How does a protein grip a greasy patch with positive charges around its edge? That is the problem posed by this site on an HPr family phosphocarrier protein from Victivallales. Its helices expose alanine, valine, leucine and methionine, with arginines and a histidine close by. A partner has to cover the nonpolar surface while accommodating polar groups that would otherwise be content in water.

The target's sequence: MTFMGEKNVFEQEITVDNAMGLHARPAAQLVRIASGYDASMSVEKLDDDGEVADCRSVLSLLMLAAGRGTRLLLRVSGPQAEEAFRAAVDFFTSKFGEE

The starting design, a minibinder of 94 residues: SEELSEKIKRLLRRFGRKAGERRVFRLVRELGLEDILAKSYSDEELAEIFKKNPDIRYNLIMLTFEMFKFFRKEGDEEGERKAREILEELDRYL

Computed backbone of the complex, before any changes:
């Protein structure tokens, strides 16, 4: 299987803007988005130890403890990277549908 | 092949023995999980409950994550492992 994602890497800085941060509901919803595409998706905390979470794991996302104001680098790669990236960016910029 | 409902309740009992029963009661109450944890459900029944009431699933994830953090801090590798497994099962109800 040729991994086209190496040439199709999409990245964007996202700031967590909702009051409760990346808690159980948005984390689970992001897992659903990430799991709906043939793509790898991760978020990296920019302001700390460089912690990285796999967006296909609710535990990984919760371990970030990404509260309001946390700056994340969203990175998506793989055969469906563009579609997955657009869906994830829309999700983050809608404040997880909470505000 | 134990049902997810029973896995959660058994882990919650382990958590209560180590963290204290008042802490369990407060956490369960704060998350609104008294009724769901008072009964036993098949995995099929839980799936239907989660479909109709997504917040219940999210709050069970949060409860289990709180237990995971406690067990990790205490060095309880078995409790931590079981909490991780439950979180993965709850994830699959998407």
């Amino acid at each position: 299987m040729t991994f086209m994602g190496e040439k199709n890497v999409f990245e964007q800085e996202i700031t967590v803007d909702n009051a409760m941060g990346l808690h159980a509901r948005p984390a689970a919803q992001l897992v659903r988005i990430a799991s709906g595409y043939d793509a790898s998706m991760s978020v990296e905390k920019l302001d700390d130890d460089g912690e990285v979470a796999d967006c296909r794991s609710v535990l990984s996302l919760l371990m970030l403890a990404a509260g309001r104001g946390t700056r994340l680098l969203l990175r998506v790669s793989g055969p469906q990277a563009e579609e997955a990236f657009r869906a994830a960016v829309d999700f983050f910029t809608s404040k997880f549908g909470e505000e | 092949s134990e049902e997810l409902s029973e896995k959660i309740k058994r882990l919650l009992r382990r958590f209560g023995r180590k963290a204290g029963e008042r802490r369990v009661f407060r956490l369960v109450r704060e998350l609104g999980l008294e009724d769901i944890l008072a009964k036993s459900y098949s995995d099929e029944e839980l799936a239907e409950i989660f479909k109709k009431n997504p917040d219940i699933r999210y709050n069970l994830i949060m409860l289990t994550f709180e237990m995971f953090k406690f067990f990790r801090k205490e060095g309880d590798e078995e409790g931590e492992r079981k909490a991780r497994e439950i979180l993965e099962e709850l994830d699959r109800y998407l």

Every structure and outcome here is a computer's prediction, and none is a measurement from the bench.

The binder meets the target mainly through two helices. On its helix 5, Y58 lies against the target's R25 and A28, I61 and M62 rest on target A24, and F65 and F68 cover the patch around target L59 and M63. On its helix 6, R84 and L87 touch target L59, while D91 hydrogen-bonds to the backbone of target V58. The chain ends with L94, beside target R32. Each trial alters the running best and is judged against it.

Is complex formation with the target favoured or disfavoured by Y58→D in the binder's helix 5? Favoured, according to the prediction, and the variant becomes the running best. The tyrosine rests against target R25 and A28, whereas the shorter aspartate only grazes these and A24. Elsewhere, the binder's I61 gains contact with target V58, and its L94 with target A28. Removing the bulky ring may let the surfaces settle together, and a negative charge plausibly suits the nearby arginine.

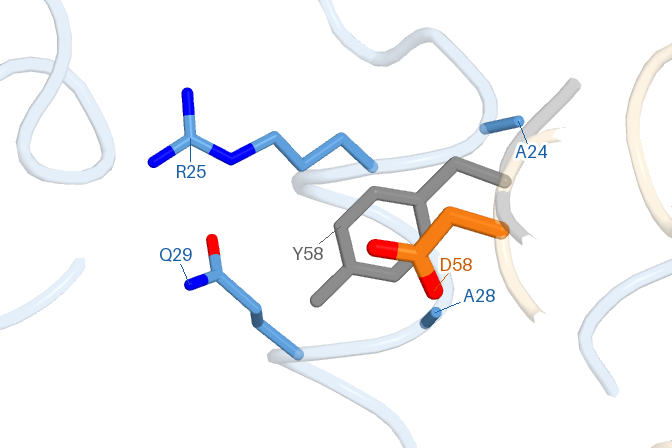
Y58→D beside target A24, R25, A28 and Q29, with the old side chain in gray, the new one in orange and the target's residues in blue. Each close-up shows one of several predicted models, with close polar atoms joined by dashes; the text follows the consensus of the predictions, so the two can differ.

Following L94→D at the end of its chain, how does the binder compare with the running best? It is predicted to bind far worse, so leucine stays. That leucine lies against target A28 and V31, both nonpolar. The variant cannot be placed reliably on the target, so its contacts are unknown, but a carboxylate would probably give up water here and get little in return.

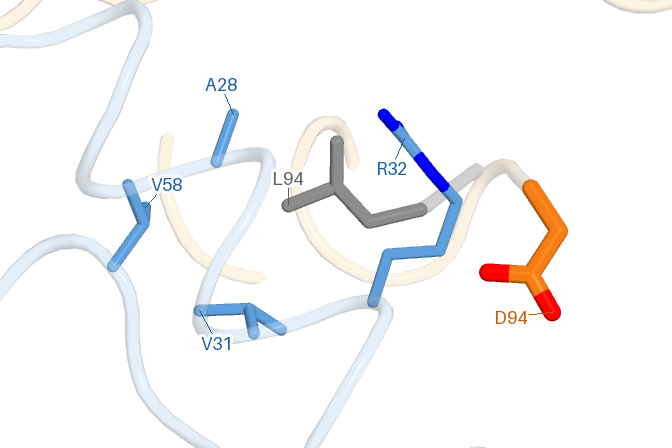
L94→D, superimposed on the earlier design's pose, near target A28, V31, R32 and V58.

Would the F65→I variant bind the target less well than the running best? Yes, far less well in the prediction, and it is dropped. From helix 5, the binder's phenylalanine spans target L59, L62 and M63. With isoleucine, no trustworthy arrangement of the complex emerges. Both side chains are hydrophobic, which suggests that the ring's reach and broad face matter as well as its greasiness.

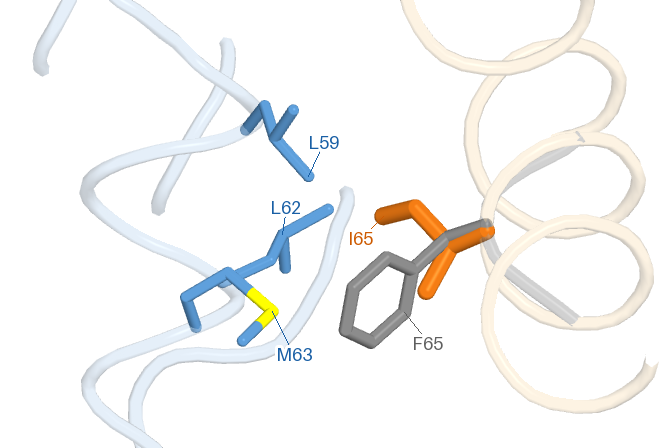
F65→I, overlaid on the earlier design's pose, with target L59, L62 and M63.

Does F68→R, one turn further along the binder's helix, favour or disfavour the complex? The substitution is computed to disfavour it strongly, and phenylalanine remains. The ring covers target L59 and M63, while the arginine variant's position on the target is uncertain. A likely reason is that leucine and methionine offer a charged group nothing to pair with.

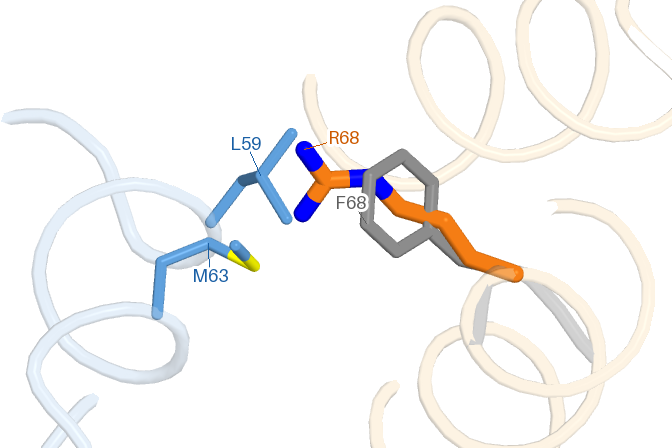
F68→R, placed in the earlier design's pose, next to target L59 and M63.

After D91→N in helix 6, how does the binder measure up to the running best? Its predicted binding is far better, and the substitution is carried forward. Asparagine keeps the aspartate's contact with target V58 and the hydrogen bond to its backbone, and it also bonds to the backbone of target R56. The binder's L94 now reaches target V58 too. The old and new side chains are almost the same shape, but an amide can donate hydrogen bonds where a carboxylate only accepts them, which probably makes it the better match for this stretch of backbone.

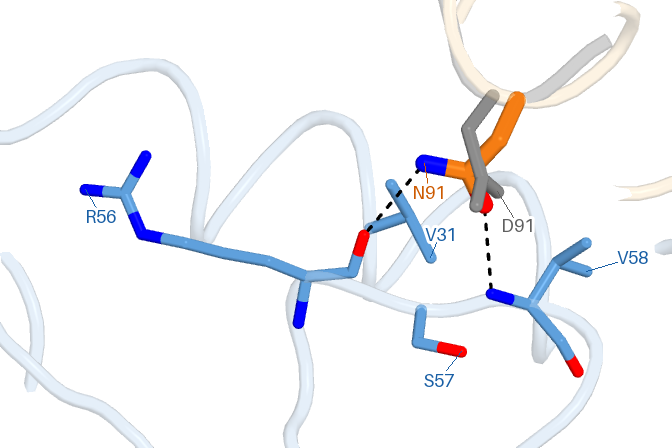
D91→N among target V31, R56, S57 and V58.

Would N91→E, at the same position, leave the binder holding the target less well? Yes, it is expected to bind less well, so asparagine is kept. Glutamate touches target S57 and V58 and still bonds to the V58 backbone. However, the bond to target R56 disappears, as does the contact between the binder's L94 and target V58. This fits the idea that the position benefits from a donor.

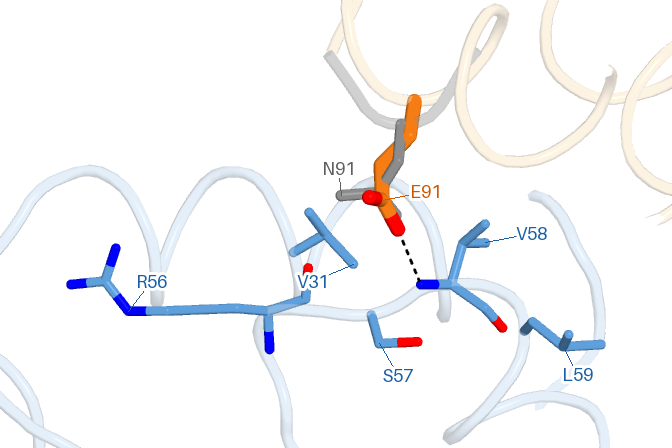
N91→E with target R56, S57, V58 and L59.

Is the complex favoured or disfavoured by M62→Q in the binder's helix 5? Favoured, as modelled, making this the new running best. Methionine leans on target H23 and A24. Glutamine gives up the histidine contact but stays against A24 and hydrogen-bonds to its backbone. Satisfying a backbone group seems to be worth more here than the methionine's extra packing.

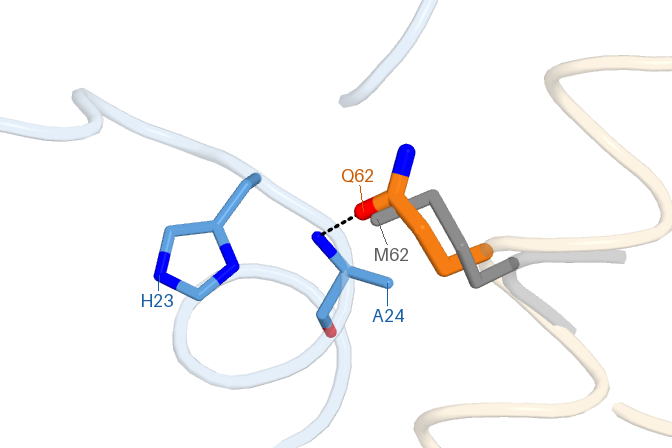
M62→Q alongside target H23 and A24.

With K18→R in helix 1 and D55→E in helix 5, how does the binder compare with the running best? It is predicted to bind comparably, and neither substitution is retained. Position 18 makes no lasting contact with the target in either form. The binder's D55 only brushes target R25, and glutamate loses even that, while the binder's L87 picks up contact with target L59. Both swaps preserve charge outside the core of the interface, which may be why the pair matters so little.

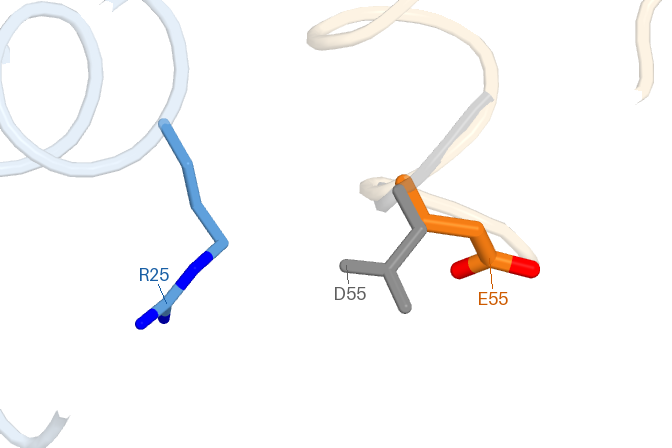
D55→E near target R25.

Would a binder carrying both F68→S and L94→I bind less well than the running best? Yes, the prediction is for weaker binding, and both are set aside. Serine loses the phenylalanine's hold on target L59 and M63. Isoleucine preserves the leucine's contacts with target A28, V31 and V58, keeps the hydrogen bond from its own backbone to target R32, and also nestles against that arginine. The binder's R57 no longer sits close to the like charge of target R32, either. The missing ring is the natural suspect, but the two substitutions cannot be separated here.

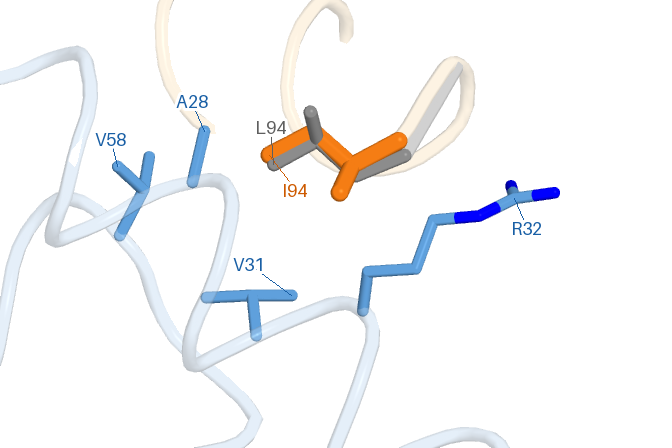
L94→I with target A28, V31, R32 and V58.

Does D58→Y, which restores the binder's starting residue, favour or disfavour complex formation? The calculation says it disfavours it, so aspartate stays. In the running best, the aspartate sits against target R25. Tyrosine touches both R25 and A28, and the binder's L87 gains contact with target L59. More contact evidently need not mean a better design. As in the first trial, a small acidic residue appears to suit the arginine's surroundings better than a large ring.

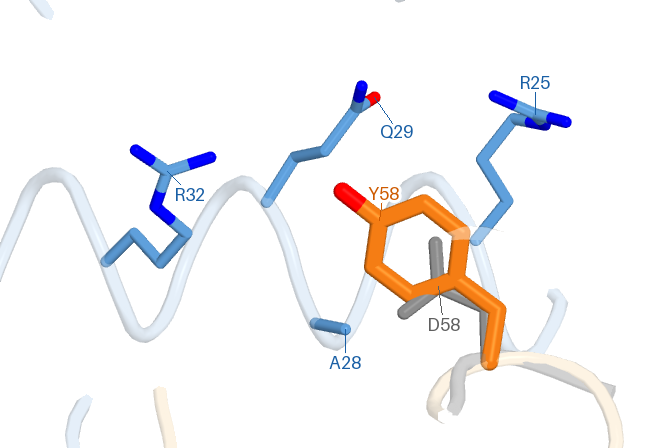
D58→Y beside target R25, A28, Q29 and R32.

Following S1→G at the start of its chain, how does the binder fare against the running best? Its computed binding is comparable, and serine is left in place. Neither residue has a stable contact with the target, so little change is unsurprising. The binder's L87 again comes against target L59, without apparent benefit.

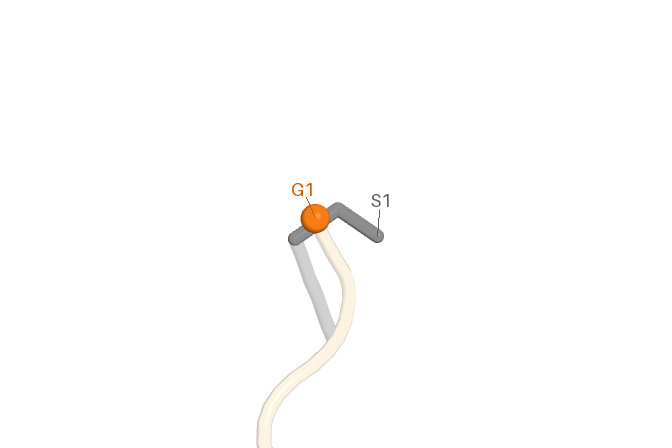
S1→G, with no target residue near enough to be drawn.

Would the L94→F variant bind the target less well? Yes, it is predicted to bind far less well, and the running best stands. Phenylalanine touches target A28, V31 and R32, but the leucine's contact with target V58 is lost, along with the hydrogen bond from the binder's backbone to target R32. The larger, stiffer ring may fit this spot poorly and shift the end of the chain.

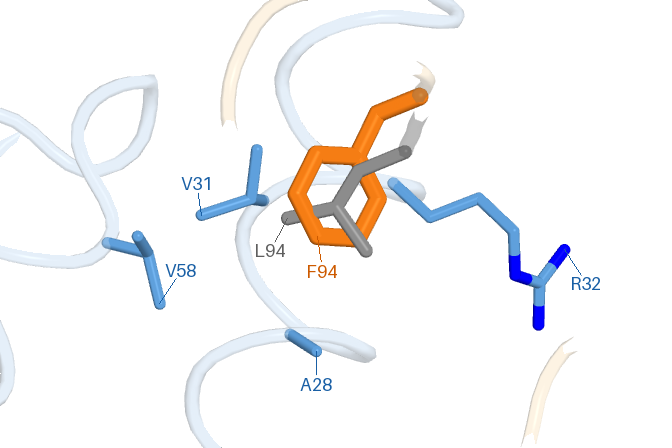
L94→F among target A28, V31, R32 and V58.

Is complex formation favoured or disfavoured by Q62→E in the binder? Neither, as far as the prediction can tell, and glutamine is kept. Glutamate likewise rests on target A24 and hydrogen-bonds to its backbone. Both side chains offer an oxygen at about the same reach, so accepting that bond is probably what counts, with or without a charge.

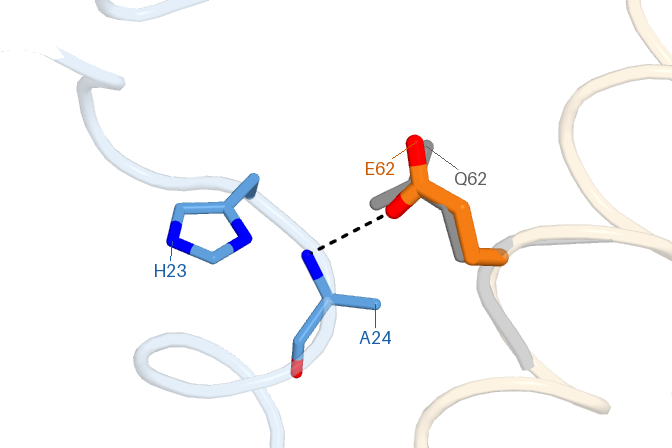
Q62→E next to target H23 and A24.

After L87→M in helix 6, how does the binder compare with the running best? It is expected to bind about equally well, so leucine remains. The leucine only skims target V58 and L59, whereas the flexible methionine settles against L59. Exchanging one nonpolar side chain for another seems to add little, perhaps because the binder's phenylalanines already cover that target residue.

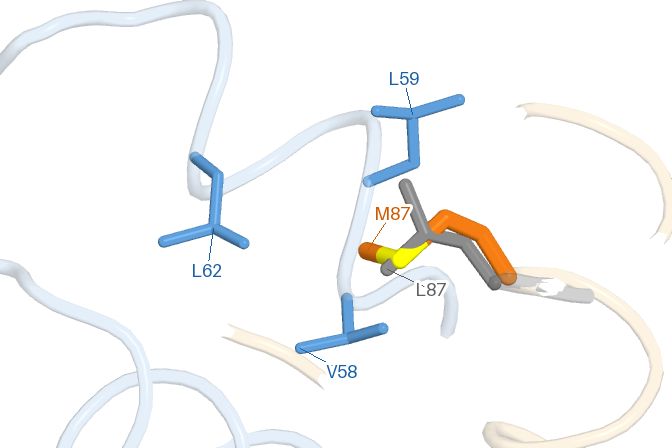
L87→M with target V58, L59 and L62.

Would N91→E weaken binding now that the binder carries Q62? Yes, the modelled binding is again worse, and asparagine stays. Glutamate contacts target S57 and V58 and bonds to the V58 backbone, but loses the bond to target R56. A new contact between the binder's L87 and target L59 does not make up the difference. The lost backbone bond is common to both glutamate trials, which strengthens it as the explanation.

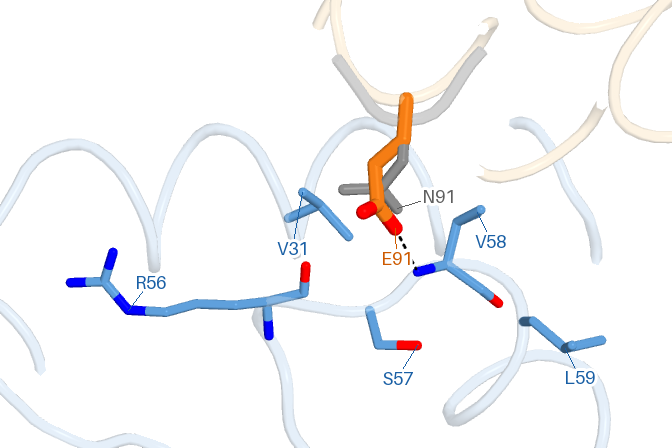
N91→E near target V31, R56, S57, V58 and L59.

Do V24→A in the binder's helix 2 and G32→K in one of its loops together favour or disfavour the complex? They are predicted to favour it, and both are kept. Neither position has a persistent contact with the target, before or after. The binder's L87 gains contact with target L59, but that also happens in variants that do not improve. The contacts leave this result unexplained, and neither substitution can take the credit alone.

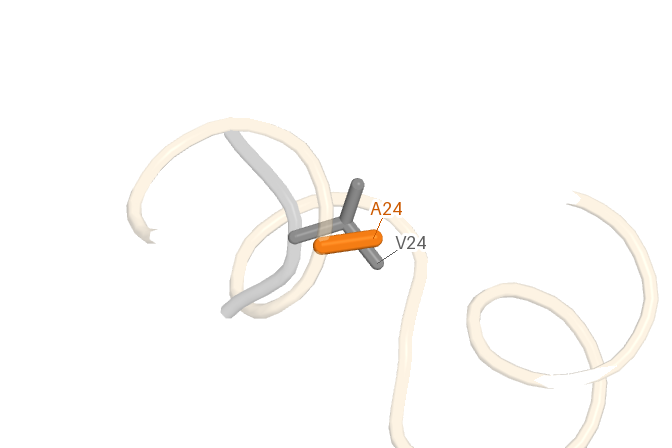
V24→A, with no target residue close enough to appear.

That variant is the best overall. It carries V24→A, G32→K, Y58→D, M62→Q and D91→N, and is predicted to bind far better than the start. Its interface is modelled with confidence and includes a salt bridge between the binder's D55 and target R25.

Its sequence: SEELSEKIKRLLRRFGRKAGERRAFRLVRELKLEDILAKSYSDEELAEIFKKNPDIRDNLIQLTFEMFKFFRKEGDEEGERKAREILEELNRYL

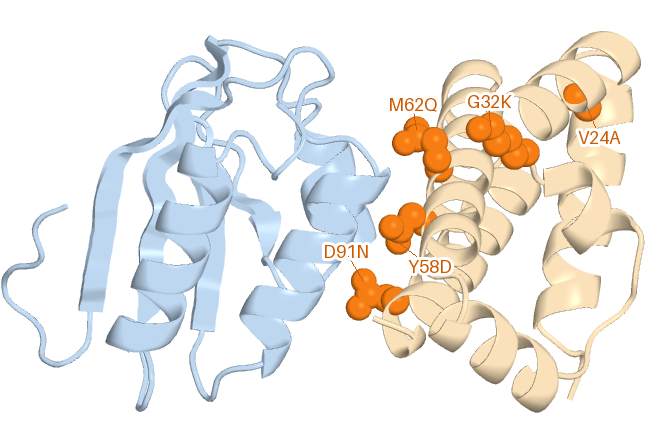
The whole final complex, with the target in pale blue, the binder in pale orange and the side chains that differ from the start as orange spheres.

What does this target want from a binder? The predictions favour nonpolar side chains of the right shape: phenylalanines at binder positions 65 and 68 over the target's L59, L62 and M63 patch, and leucine at 94 against target A28, V31 and V58. The binder's I61, R84 and L87 add surrounding contacts. The changes to avoid most are arginine at 68, aspartate at 94, and the deceptively mild swaps of isoleucine at 65 and phenylalanine at 94.

Around that core, the predictions favour polar groups matched to their neighbours. Binder position 91 does best with asparagine, which bonds to the backbone of target R56 and V58, and worse with either acidic residue. Position 62 takes glutamine or glutamate to engage the backbone of target A24. At position 58, beside target R25, a small aspartate is preferred to a bulky tyrosine, even though the ring touches more of the target.